Shaping a minibinder against orotate phosphoribosyltransferase

The surface this binder covers is a patch of helices and loops, with both charged and nonpolar side chains, on orotate phosphoribosyltransferase from candidate division MSBL1. The 77-residue minibinder lays two helices across it. All structures and binding outcomes here are computed, and none has been measured.

Target sequence: MNEKTRRDISLQLYRIEAIKFGKFTLTSGKSSPFYVDLRIVPSYPKLFEKITNLGTQIAKKEIGNIDQIAGVPTGGLPYATAISQNLSLPLIYVRKEAKSHGRKKAIEGKLRKENALIVDDTTTTGGSVKSAGESVKEEGATVENALVMVDREEGARENLREIDIKLHTCFTIHEILEYLNEYSDLSEKKYSRAMDYLEKKS

Starting binder: QDDDDEEDLEEELEDLADEFRELKKARREARAKLKRAEDDDDDDDDDDEDYVEYKILEAQLSAITRRMNAALDRLLQ

Predicted starting complex, target first:
């Protein structure tokens, strides 16, 4: 993996504010020293190509045996689509049920009873990946791996391991912080706060 | 967009990033020298030179940050 490429992607994510540092209030009411939103990245085609190419290389190098791509709506769909095209693999996605007490989660596309790679843009606890994986398994496919562009390191790797899903990442938030600490105007105060937060979460 | 232009921008960003890292290290060292000088409470001209060095490094980092941001903006197009 090229360190120059990873540095440059991190700088670009920071430049477009897909990743921000400061003081943010989570839906739980707790504070976070960083904010991650990769939904804006597809609006920057060159950056989007770079990060999805990185994800494609990880899929080839670390995972290997993938028969189809399962995207997590809505933020994960552009990434799943790009990676599906790069690998020439079938694409499906798991619809979010808007309502329905008796409705099951639905698969869009033709799901094969073979290996599926779950793809999402970001993850915190792994909940969305887990939910998508359960839906895919209920329809008879195998799920052993998930790939996300950014892991916020809030427990996803451990939680997914408990259900036999290995998490692969283009970046962890820790890795991005290290690039920004060396190569950007990220203040030492913001860097230290984010690092302290990540150490306490471990 | 010309692929040669993108390669030129990526090369420029790499050079700027390397220079930024070295200047940031130098600024950290210059700030440490200012902290030691404050603790000594010496009234000599070396303290003024240390302050000027620190400010020059801050200006250099500010200028290179602007150049990096311009290169990043071009690459994002």
């Amino acid at each position: 993996m090229n360190e120059k490429t990873r540095r440059d992607i991190s700088l670009q994510l920071y430049r477009i504010e897909a990743i921000k540092f400061g003081k943010f209030t989570l839906t739980s009411g707790k504070s976070s020293p960083f904010y991650v939103d990769l939904r804006i990245v597809p609006s920057y085609p060159k950056l989007f190509e770079k990060i999805t190419n990185l994800g494609t290389q990880i899929a080839k190098k670390e995972i290997g045996n993938i028969d189809q791509i399962a995207g997590v709506p809505t933020g994960g769909l552009p990434y799943a689509t790009a990676i599906s095209q790069n690998l020439s693999l079938p694409l499906i996605y798991v619809r979010k049920e808007a309502k329905s007490h008796g409705r099951k989660k639905a698969i869009e596309g033709k799901l094969r009873k073979e290996n599926a790679l779950i793809v999402d843009d970001t993850t915190t606890t792994g909940g969305s990946v887990k939910s998508a994986g359960e839906s895919v398994k209920e329809e008879g496919a195998t799920v052993e791996n998930a790939l996300v562009m950014v892991d916020r390191e809030e427990g996803a790797r451990e939680n997914l391991r408990e259900i036999d899903i290995k998490l692969h990442t283009c970046f962890t938030i820790h890795e991005i912080l290290e690039y920004l600490n060396e190569y950007s105007d990220l203040s030492e105060k913001k860097y230290s706060r984010a690092m302290d937060y990540l150490e306490k979460k471990s | 967009q010309d692929d040669d232009d993108e390669e030129d921008l990526e090369e420029e960003l790499e050079d700027l990033a390397d220079e930024f890292r070295e200047l940031k290290k130098a600024r950290r060292e210059a700030r440490a020298k200012l902290k030691r000088a404050e603790d000594d409470d010496d009234d000599d001209d070396d303290d003024d030179e240390d302050y000027v060095e620190y400010k020059i490094l801050e200006a250099q980092l500010s200028a290179i940050t602007r150049r990096m941001n311009a290169a990043l903006d071009r690459l994002l197009q």

Each design modifies the running best, initially the starting binder, and is compared with it. Substitutions are always in the binder, and partners are marked as the target's.

Problem: What does Arg31→Asn do in helix 1, where the arginine has no lasting target contact?

Solution: The modelled interaction gets weaker, so the starting binder stays. Asn31 also lacks a partner. Elsewhere, contacts shift, with binder Leu72 and Leu76 leaving target Arg15 and meeting target Asp8, but nothing local explains why.

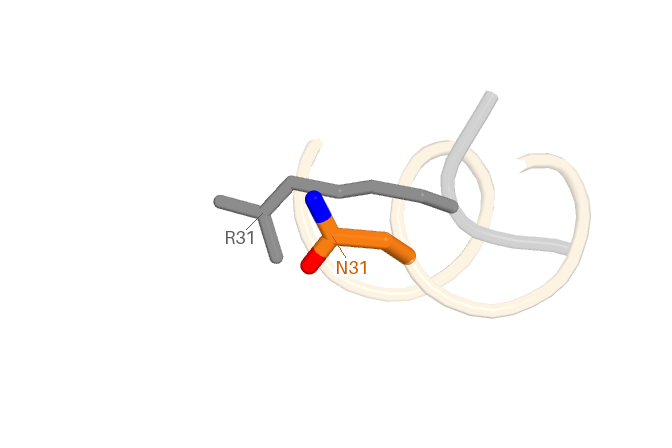
Arg31→Asn, with the old side chain gray and the new one orange; target residues, blue in close-ups, are too distant to appear. Only one of the repeated predictions is pictured each time, with dashes for its possible hydrogen bonds; the text goes by what most predictions agree on, which may be fewer bonds.

Problem: Binder Phe20, in helix 1, rests against target Glu182, Tyr183 and Ser184. How does Phe20→Met fare?

Solution: It is predicted to stabilize the complex and becomes the running best. Met20 keeps target Tyr183 and Ser184, binder Arg21 settles against target Glu182, and binder Leu13 and Met68 reach target Leu11. A flexible chain may let the helices seat more closely than a rigid ring does.

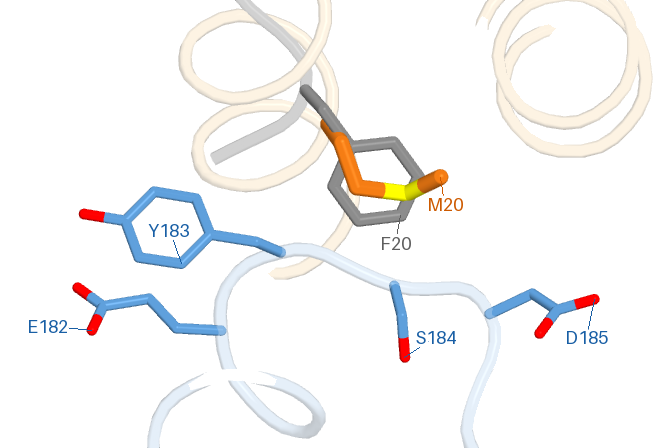
Phe20→Met beside target Glu182, Tyr183, Ser184 and Asp185.

Problem: What about Glu14→Trp/Met20→Asn/Leu76→Val? In helix 1, Glu14 touches target Lys4 and Arg7, and Met20 touches target Tyr183 and Ser184. Leu76, in helix 2, nestles among target Gln12, Arg15, Ile16, Tyr44 and Leu47.

Solution: This design is far less likely to bind, by the model, and is dropped. Trp14 hydrogen-bonds to target Asp8, but Asn20 only grazes the surface and Val76 misses target Arg15 and Leu47. Lost nonpolar packing is a plausible cause, though no substitution is isolated.

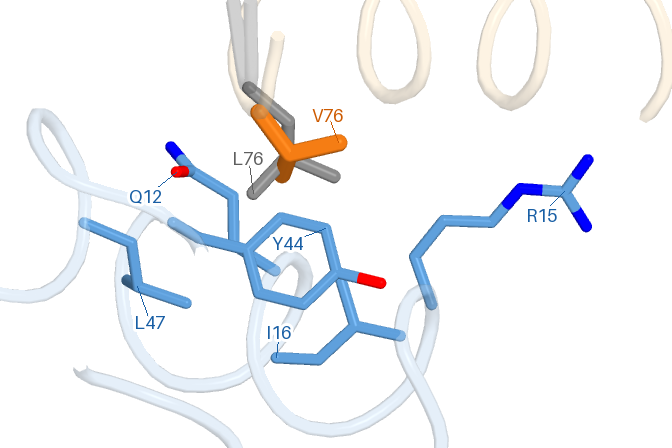
Leu76→Val among target Gln12, Arg15, Ile16, Tyr44 and Leu47.

Problem: Binder Thr65, in helix 2, lies against target Asp185. What follows from Thr65→Asn?

Solution: Predicted affinity is about the same, and the substitution is not kept. Asn65 adds a hydrogen bond to target Asp185, which may only repay the cost of displacing water.

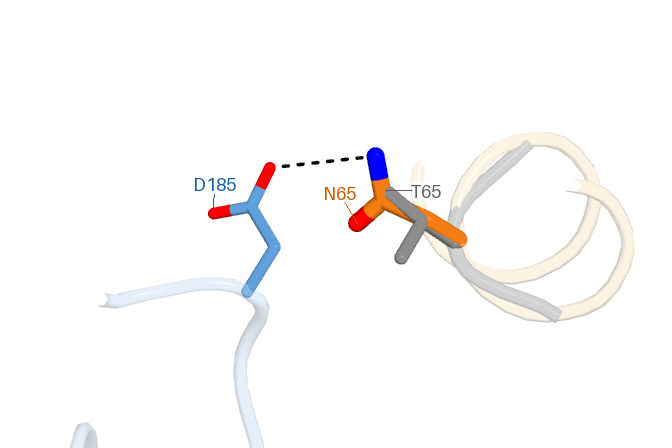
Thr65→Asn next to target Asp185.

Problem: How does Glu10→Ala/Asp73→Trp/Leu76→Ile compare? Glu10 in helix 1 forms a salt bridge with target Lys50, Asp73 in helix 2 forms one with target Arg15, and Leu76 fills the site around target Ile16.

Solution: The design is expected to reduce affinity sharply and is set aside. Both bridges disappear, Trp73 leans on target Arg15 and Tyr44, and Ile76 loses target Arg15 and Leu47. Missing charges and isoleucine's different branching could each contribute.

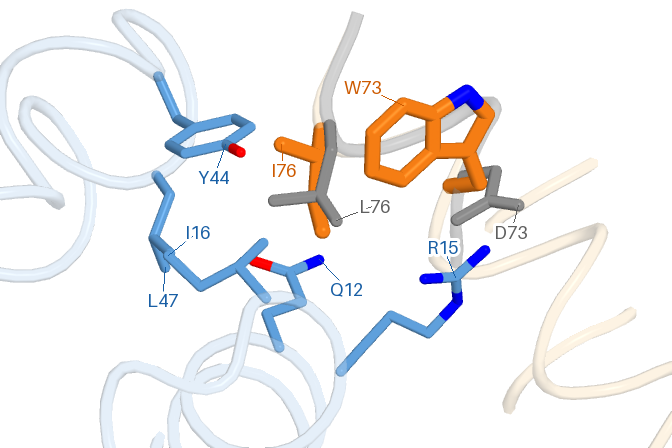
Asp73→Trp/Leu76→Ile with target Gln12, Arg15, Ile16, Tyr44 and Leu47.

Problem: What happens with Arg28→Tyr/Arg31→Lys/Leu75→Asn? In the running best, Arg28 in helix 1 skims target Glu188, while Arg31 now forms a salt bridge with it. Leu75, in helix 2, brushes target Gln12, Lys46 and Lys50.

Solution: The modelled interaction gets much weaker, and the running best stands. Tyr28 stays marginal and Lys31 loses the bridge. Asn75 hydrogen-bonds to target Gln12 and Lys50, while binder Glu6 and Glu10 lose their bridges to that lysine. The new bonds may be a poor trade for those charge pairs.

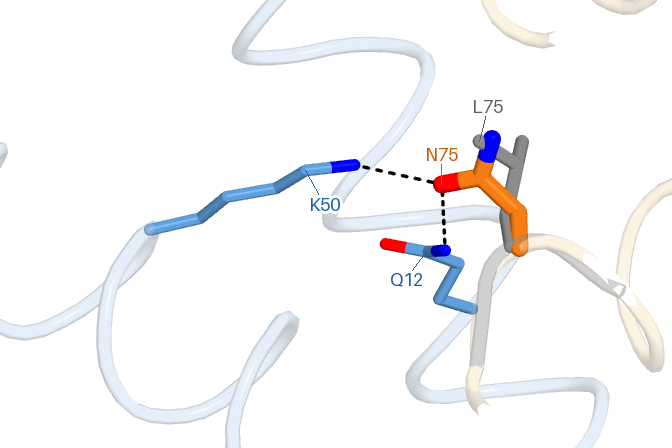
Leu75→Asn beside target Gln12 and Lys50.

Problem: Binder Arg31 pairs with target Glu188, Asn69 in helix 2 touches target Arg15, and Leu76 sits against target Ile16 and its neighbours. What does Arg31→Phe/Asn69→Asp/Leu76→Arg do?

Solution: It is predicted to destabilize the complex severely and is discarded. The binder cannot be placed reliably, so its new contacts are unknown. Putting a charge into a partly nonpolar site beside target Arg15 is one possible cause.

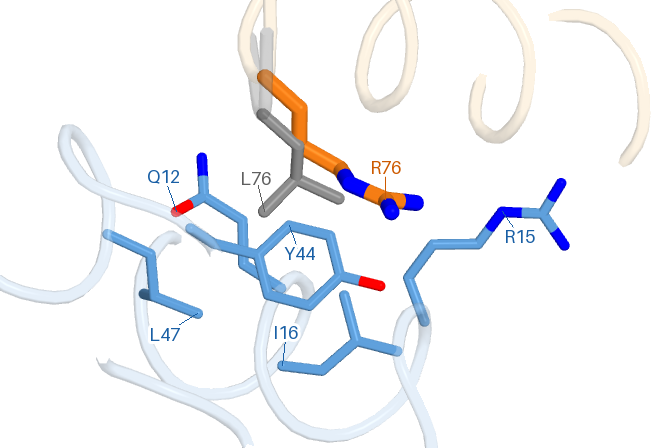
Leu76→Arg overlaid on the earlier pose, with target Gln12, Arg15, Ile16, Tyr44 and Leu47.

Problem: What is the effect of Asp73→Ala alone, given the aspartate's salt bridge with target Arg15?

Solution: By the model, binding becomes far less likely, so Asp73 stays. Alanine hardly reaches target Arg15, and binder Leu76 loses contact with that arginine too. The bridge may both attract the arginine and hold it in place for packing.

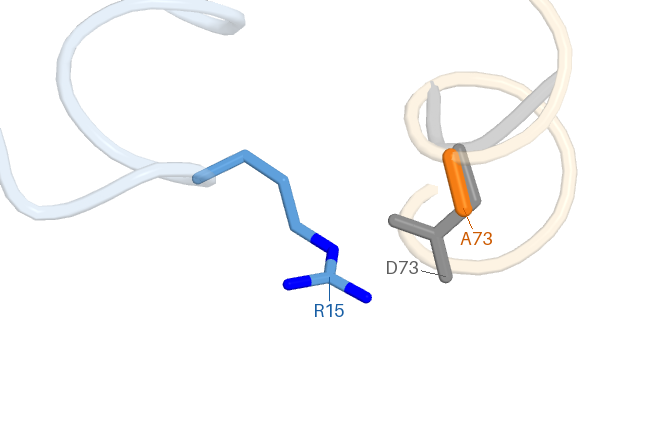
Asp73→Ala facing target Arg15.

Problem: How does Arg21→Ala/Lys24→Arg/Asn69→Glu fare? In helix 1, Arg21 lies on target Glu182 and Tyr183, and Lys24 hydrogen-bonds to the backbone of target Asn181 and Ser184. Asn69 touches target Arg15.

Solution: The combination is expected to reduce affinity and is not kept. Ala21 retains only target Tyr183, while Arg24 adds hydrogen bonds to the target's Asn181 side chain and Leu186 backbone. Glu69 bridges to target Arg15 but approaches the negative target Asp185. Repulsion or lost packing may outweigh the additions, though the cause is not isolated.

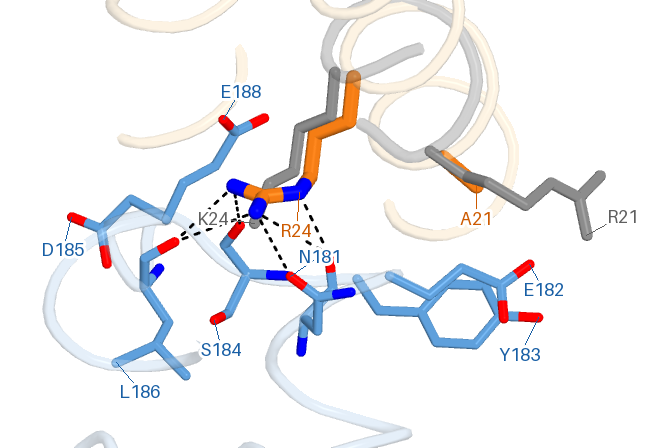
Arg21→Ala/Lys24→Arg along target Asn181 through Leu186, and Glu188.

Problem: What comes of Gln1→Ile/Glu14→Ser/Thr65→Asn? Gln1, in the terminal loop, has no stable partner, Glu14 lies against target Lys4 and Arg7, and Thr65 touches target Asp185.

Solution: The modelled interaction gets stronger, making this the running best. Ile1 grazes target Lys46, Ser14 only brushes target Lys4 and Arg7, and Asn65 hydrogen-bonds to target Asp185. Thr65→Asn alone changed little, so the gain presumably involves the other substitutions or the combination. The contacts do not explain it.

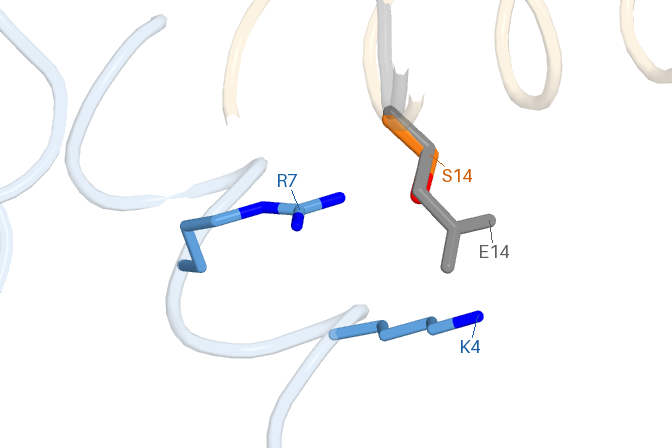
Glu14→Ser near target Lys4 and Arg7.

Problem: In this running best, binder Arg31 has no persistent target contact. What does Arg31→Asn do here?

Solution: The design is about as likely to bind, by the model, and is not adopted. Asn31 finds no partner either. The same substitution hurt the starting binder's prediction, so its effect may depend on the surrounding sequence.

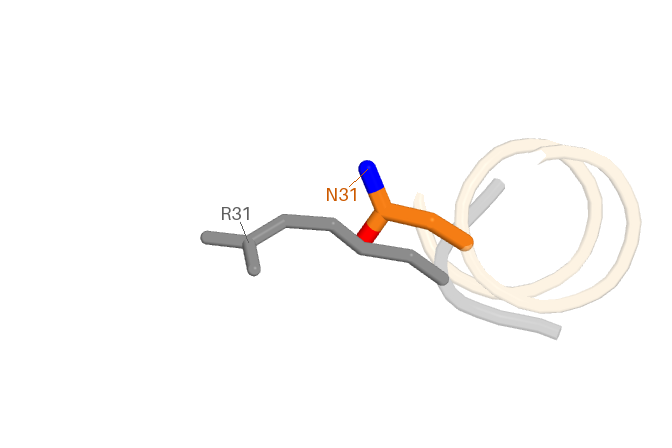
Arg31→Asn, with no target residue near enough to draw.

Problem: And Arg31→Asn/Lys35→Met/Asn69→Glu? Arg31 and Lys35, in helix 1, have no regular partners, while Asn69 rests on target Arg15.

Solution: Predicted stability hardly moves, and the running best remains. Asn31 and Met35 stay unengaged. Glu69 pairs with target Arg15 but sits near target Asp185, so attraction and repulsion may cancel.

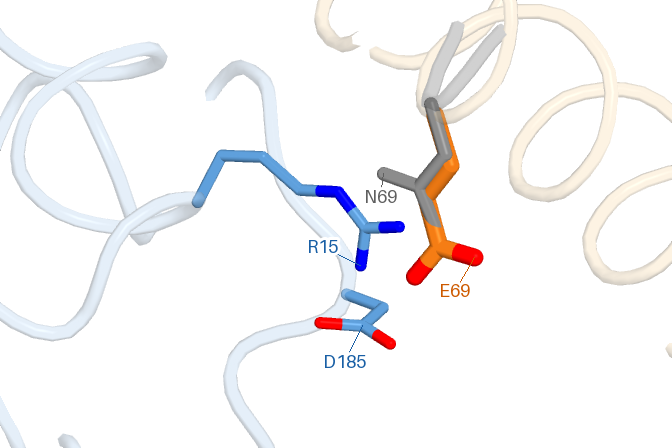
Asn69→Glu with target Arg15 and Asp185.

Problem: Binder Leu61, in helix 2, has no consistent contact with the target. What does Leu61→Ile change?

Solution: Expected affinity stays level, so Leu61 is retained. Ile61 likewise stays off the interface. Binder Asp18 gains a bridge to target Arg7, and binder Arg28 settles against target Glu188, without evident benefit.

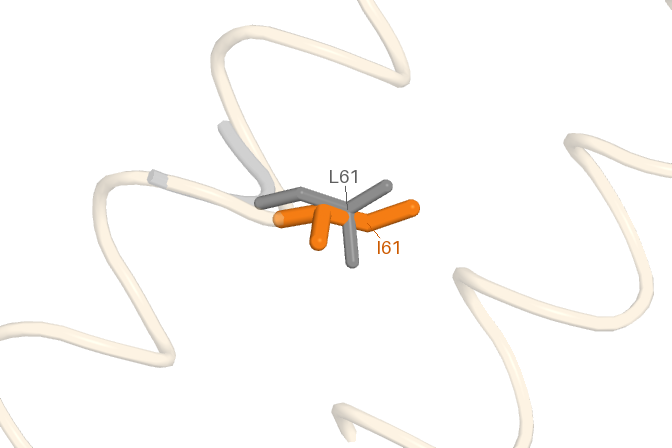
Leu61→Ile, with no target residue within drawing range.

Problem: What about Asp18→Asn, in helix 1, where the aspartate lightly touches target Arg7 and Tyr183?

Solution: The modelled interaction is essentially unchanged, and Asp18 stays. Asn18 makes the same glancing contacts, suggesting that this charge contributes little.

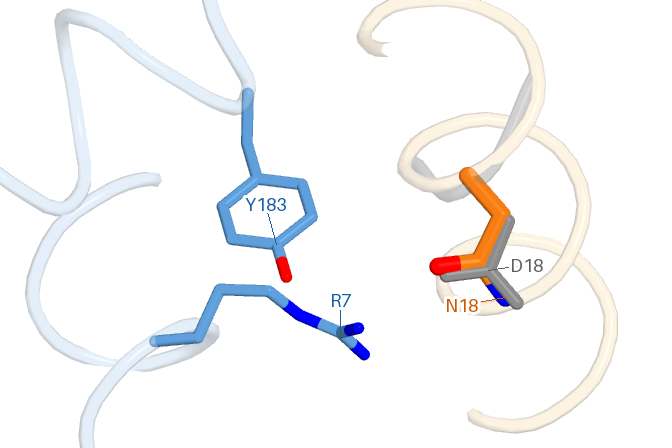
Asp18→Asn near target Arg7 and Tyr183.

Problem: Binder Arg21 now lies across target Glu182 and Tyr183, with a salt bridge to the former and a hydrogen bond to the latter. How does Arg21→Ala fare alone?

Solution: The complex is predicted to be about as stable, and the running best holds. Ala21 touches both residues without the polar bonds. Binder Asp18 gains a bridge to target Arg7, while binder Arg28 trades its bridge with target Glu188 for packing. Arg21's polar bonds may be worth little, or these shifts may compensate.

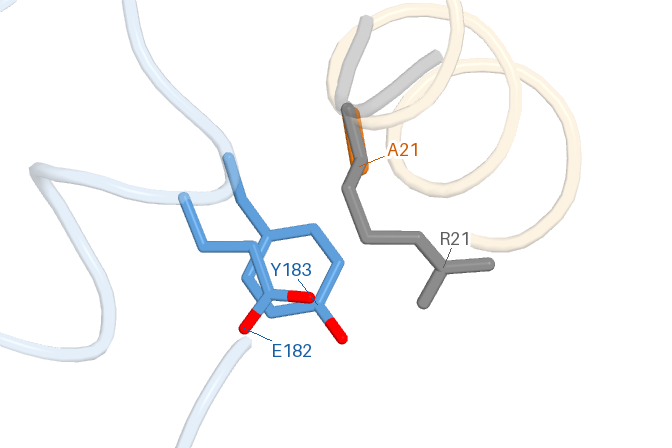
Arg21→Ala against target Glu182 and Tyr183.

Problem: What does Ser14→Asp/Asp46→Glu/Asn69→Glu do? Ser14 skims target Lys4 and Arg7, Asp46 in helix 2 has no lasting partner, and Asn69 touches target Arg15.

Solution: No real change in affinity is expected, and nothing is carried forward. Asp14 bridges to target Lys4 and Arg7, Glu46 remains unengaged, and Glu69 again pairs with target Arg15 near target Asp185. Binder Leu13 loses target Leu11, which may help offset the new bridges.

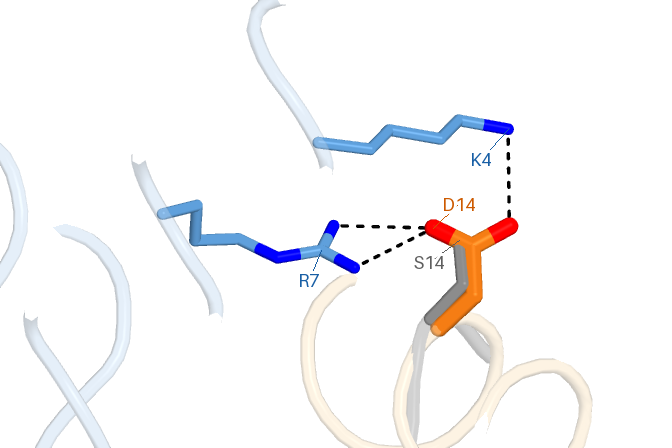
Ser14→Asp beside target Lys4 and Arg7.

Problem: How does Arg21→Ala/Arg31→Asn/Asp39→Gly compare? All lie in helix 1, where Arg21 bonds with target Glu182 and Tyr183 and the others have no stable partners.

Solution: By the model, binding is about equally likely, leaving the running best in place. Ala21 keeps its packing, Asn31 and Gly39 stay unengaged, and binder Asp18 again bridges to target Arg7. This fits the idea that Arg21's polar bonds are dispensable here.

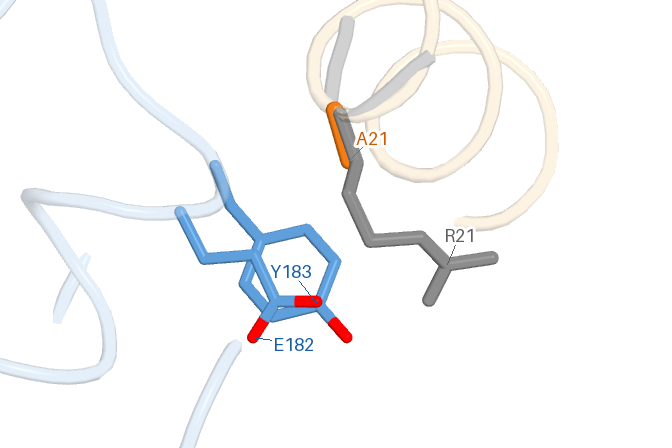
Arg21→Ala with target Glu182 and Tyr183.

The overall best carries Gln1→Ile/Glu14→Ser/Phe20→Met/Thr65→Asn. By the model, it is far more likely to bind than the starting binder, and its interface is predicted with confidence.

Final binder: IDDDDEEDLEEELSDLADEMRELKKARREARAKLKRAEDDDDDDDDDDEDYVEYKILEAQLSAINRRMNAALDRLLQ

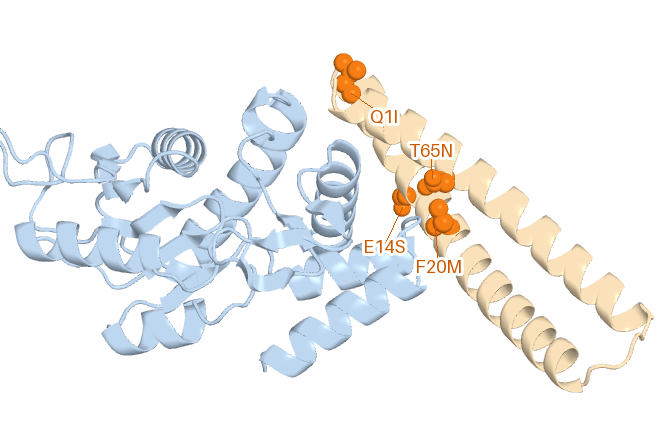
The final complex, with the target pale blue, the binder pale orange and side chains that differ from the start as orange spheres.

On binder helix 2, the predictions favor an aspartate at 73 to pair with target Arg15, the clearest requirement shown by a lone substitution. They also favor leucine at 76, reaching target Ile16, Tyr44 and Leu47. Designs with valine, isoleucine or arginine there fare far worse, although all carry other substitutions. Nonpolar binder Met68 and Leu72 join Leu13 from helix 1 over target Leu11.

On helix 1, the predictions prefer flexible methionine to phenylalanine at 20, against target Tyr183 and Ser184. In the final model, acidic binder Glu6 and Glu10 pair with target Lys50, and binder Lys24 donates hydrogen bonds to the backbone around target Ser184, though none is tested alone. Extra polar bonds from binder positions 14, 65 and 69 bring no clear predicted gain of their own. The favored course is to preserve the nonpolar fit and the Asp73 bridge, and to avoid trading them for short, polar or charged side chains at 20 and 76.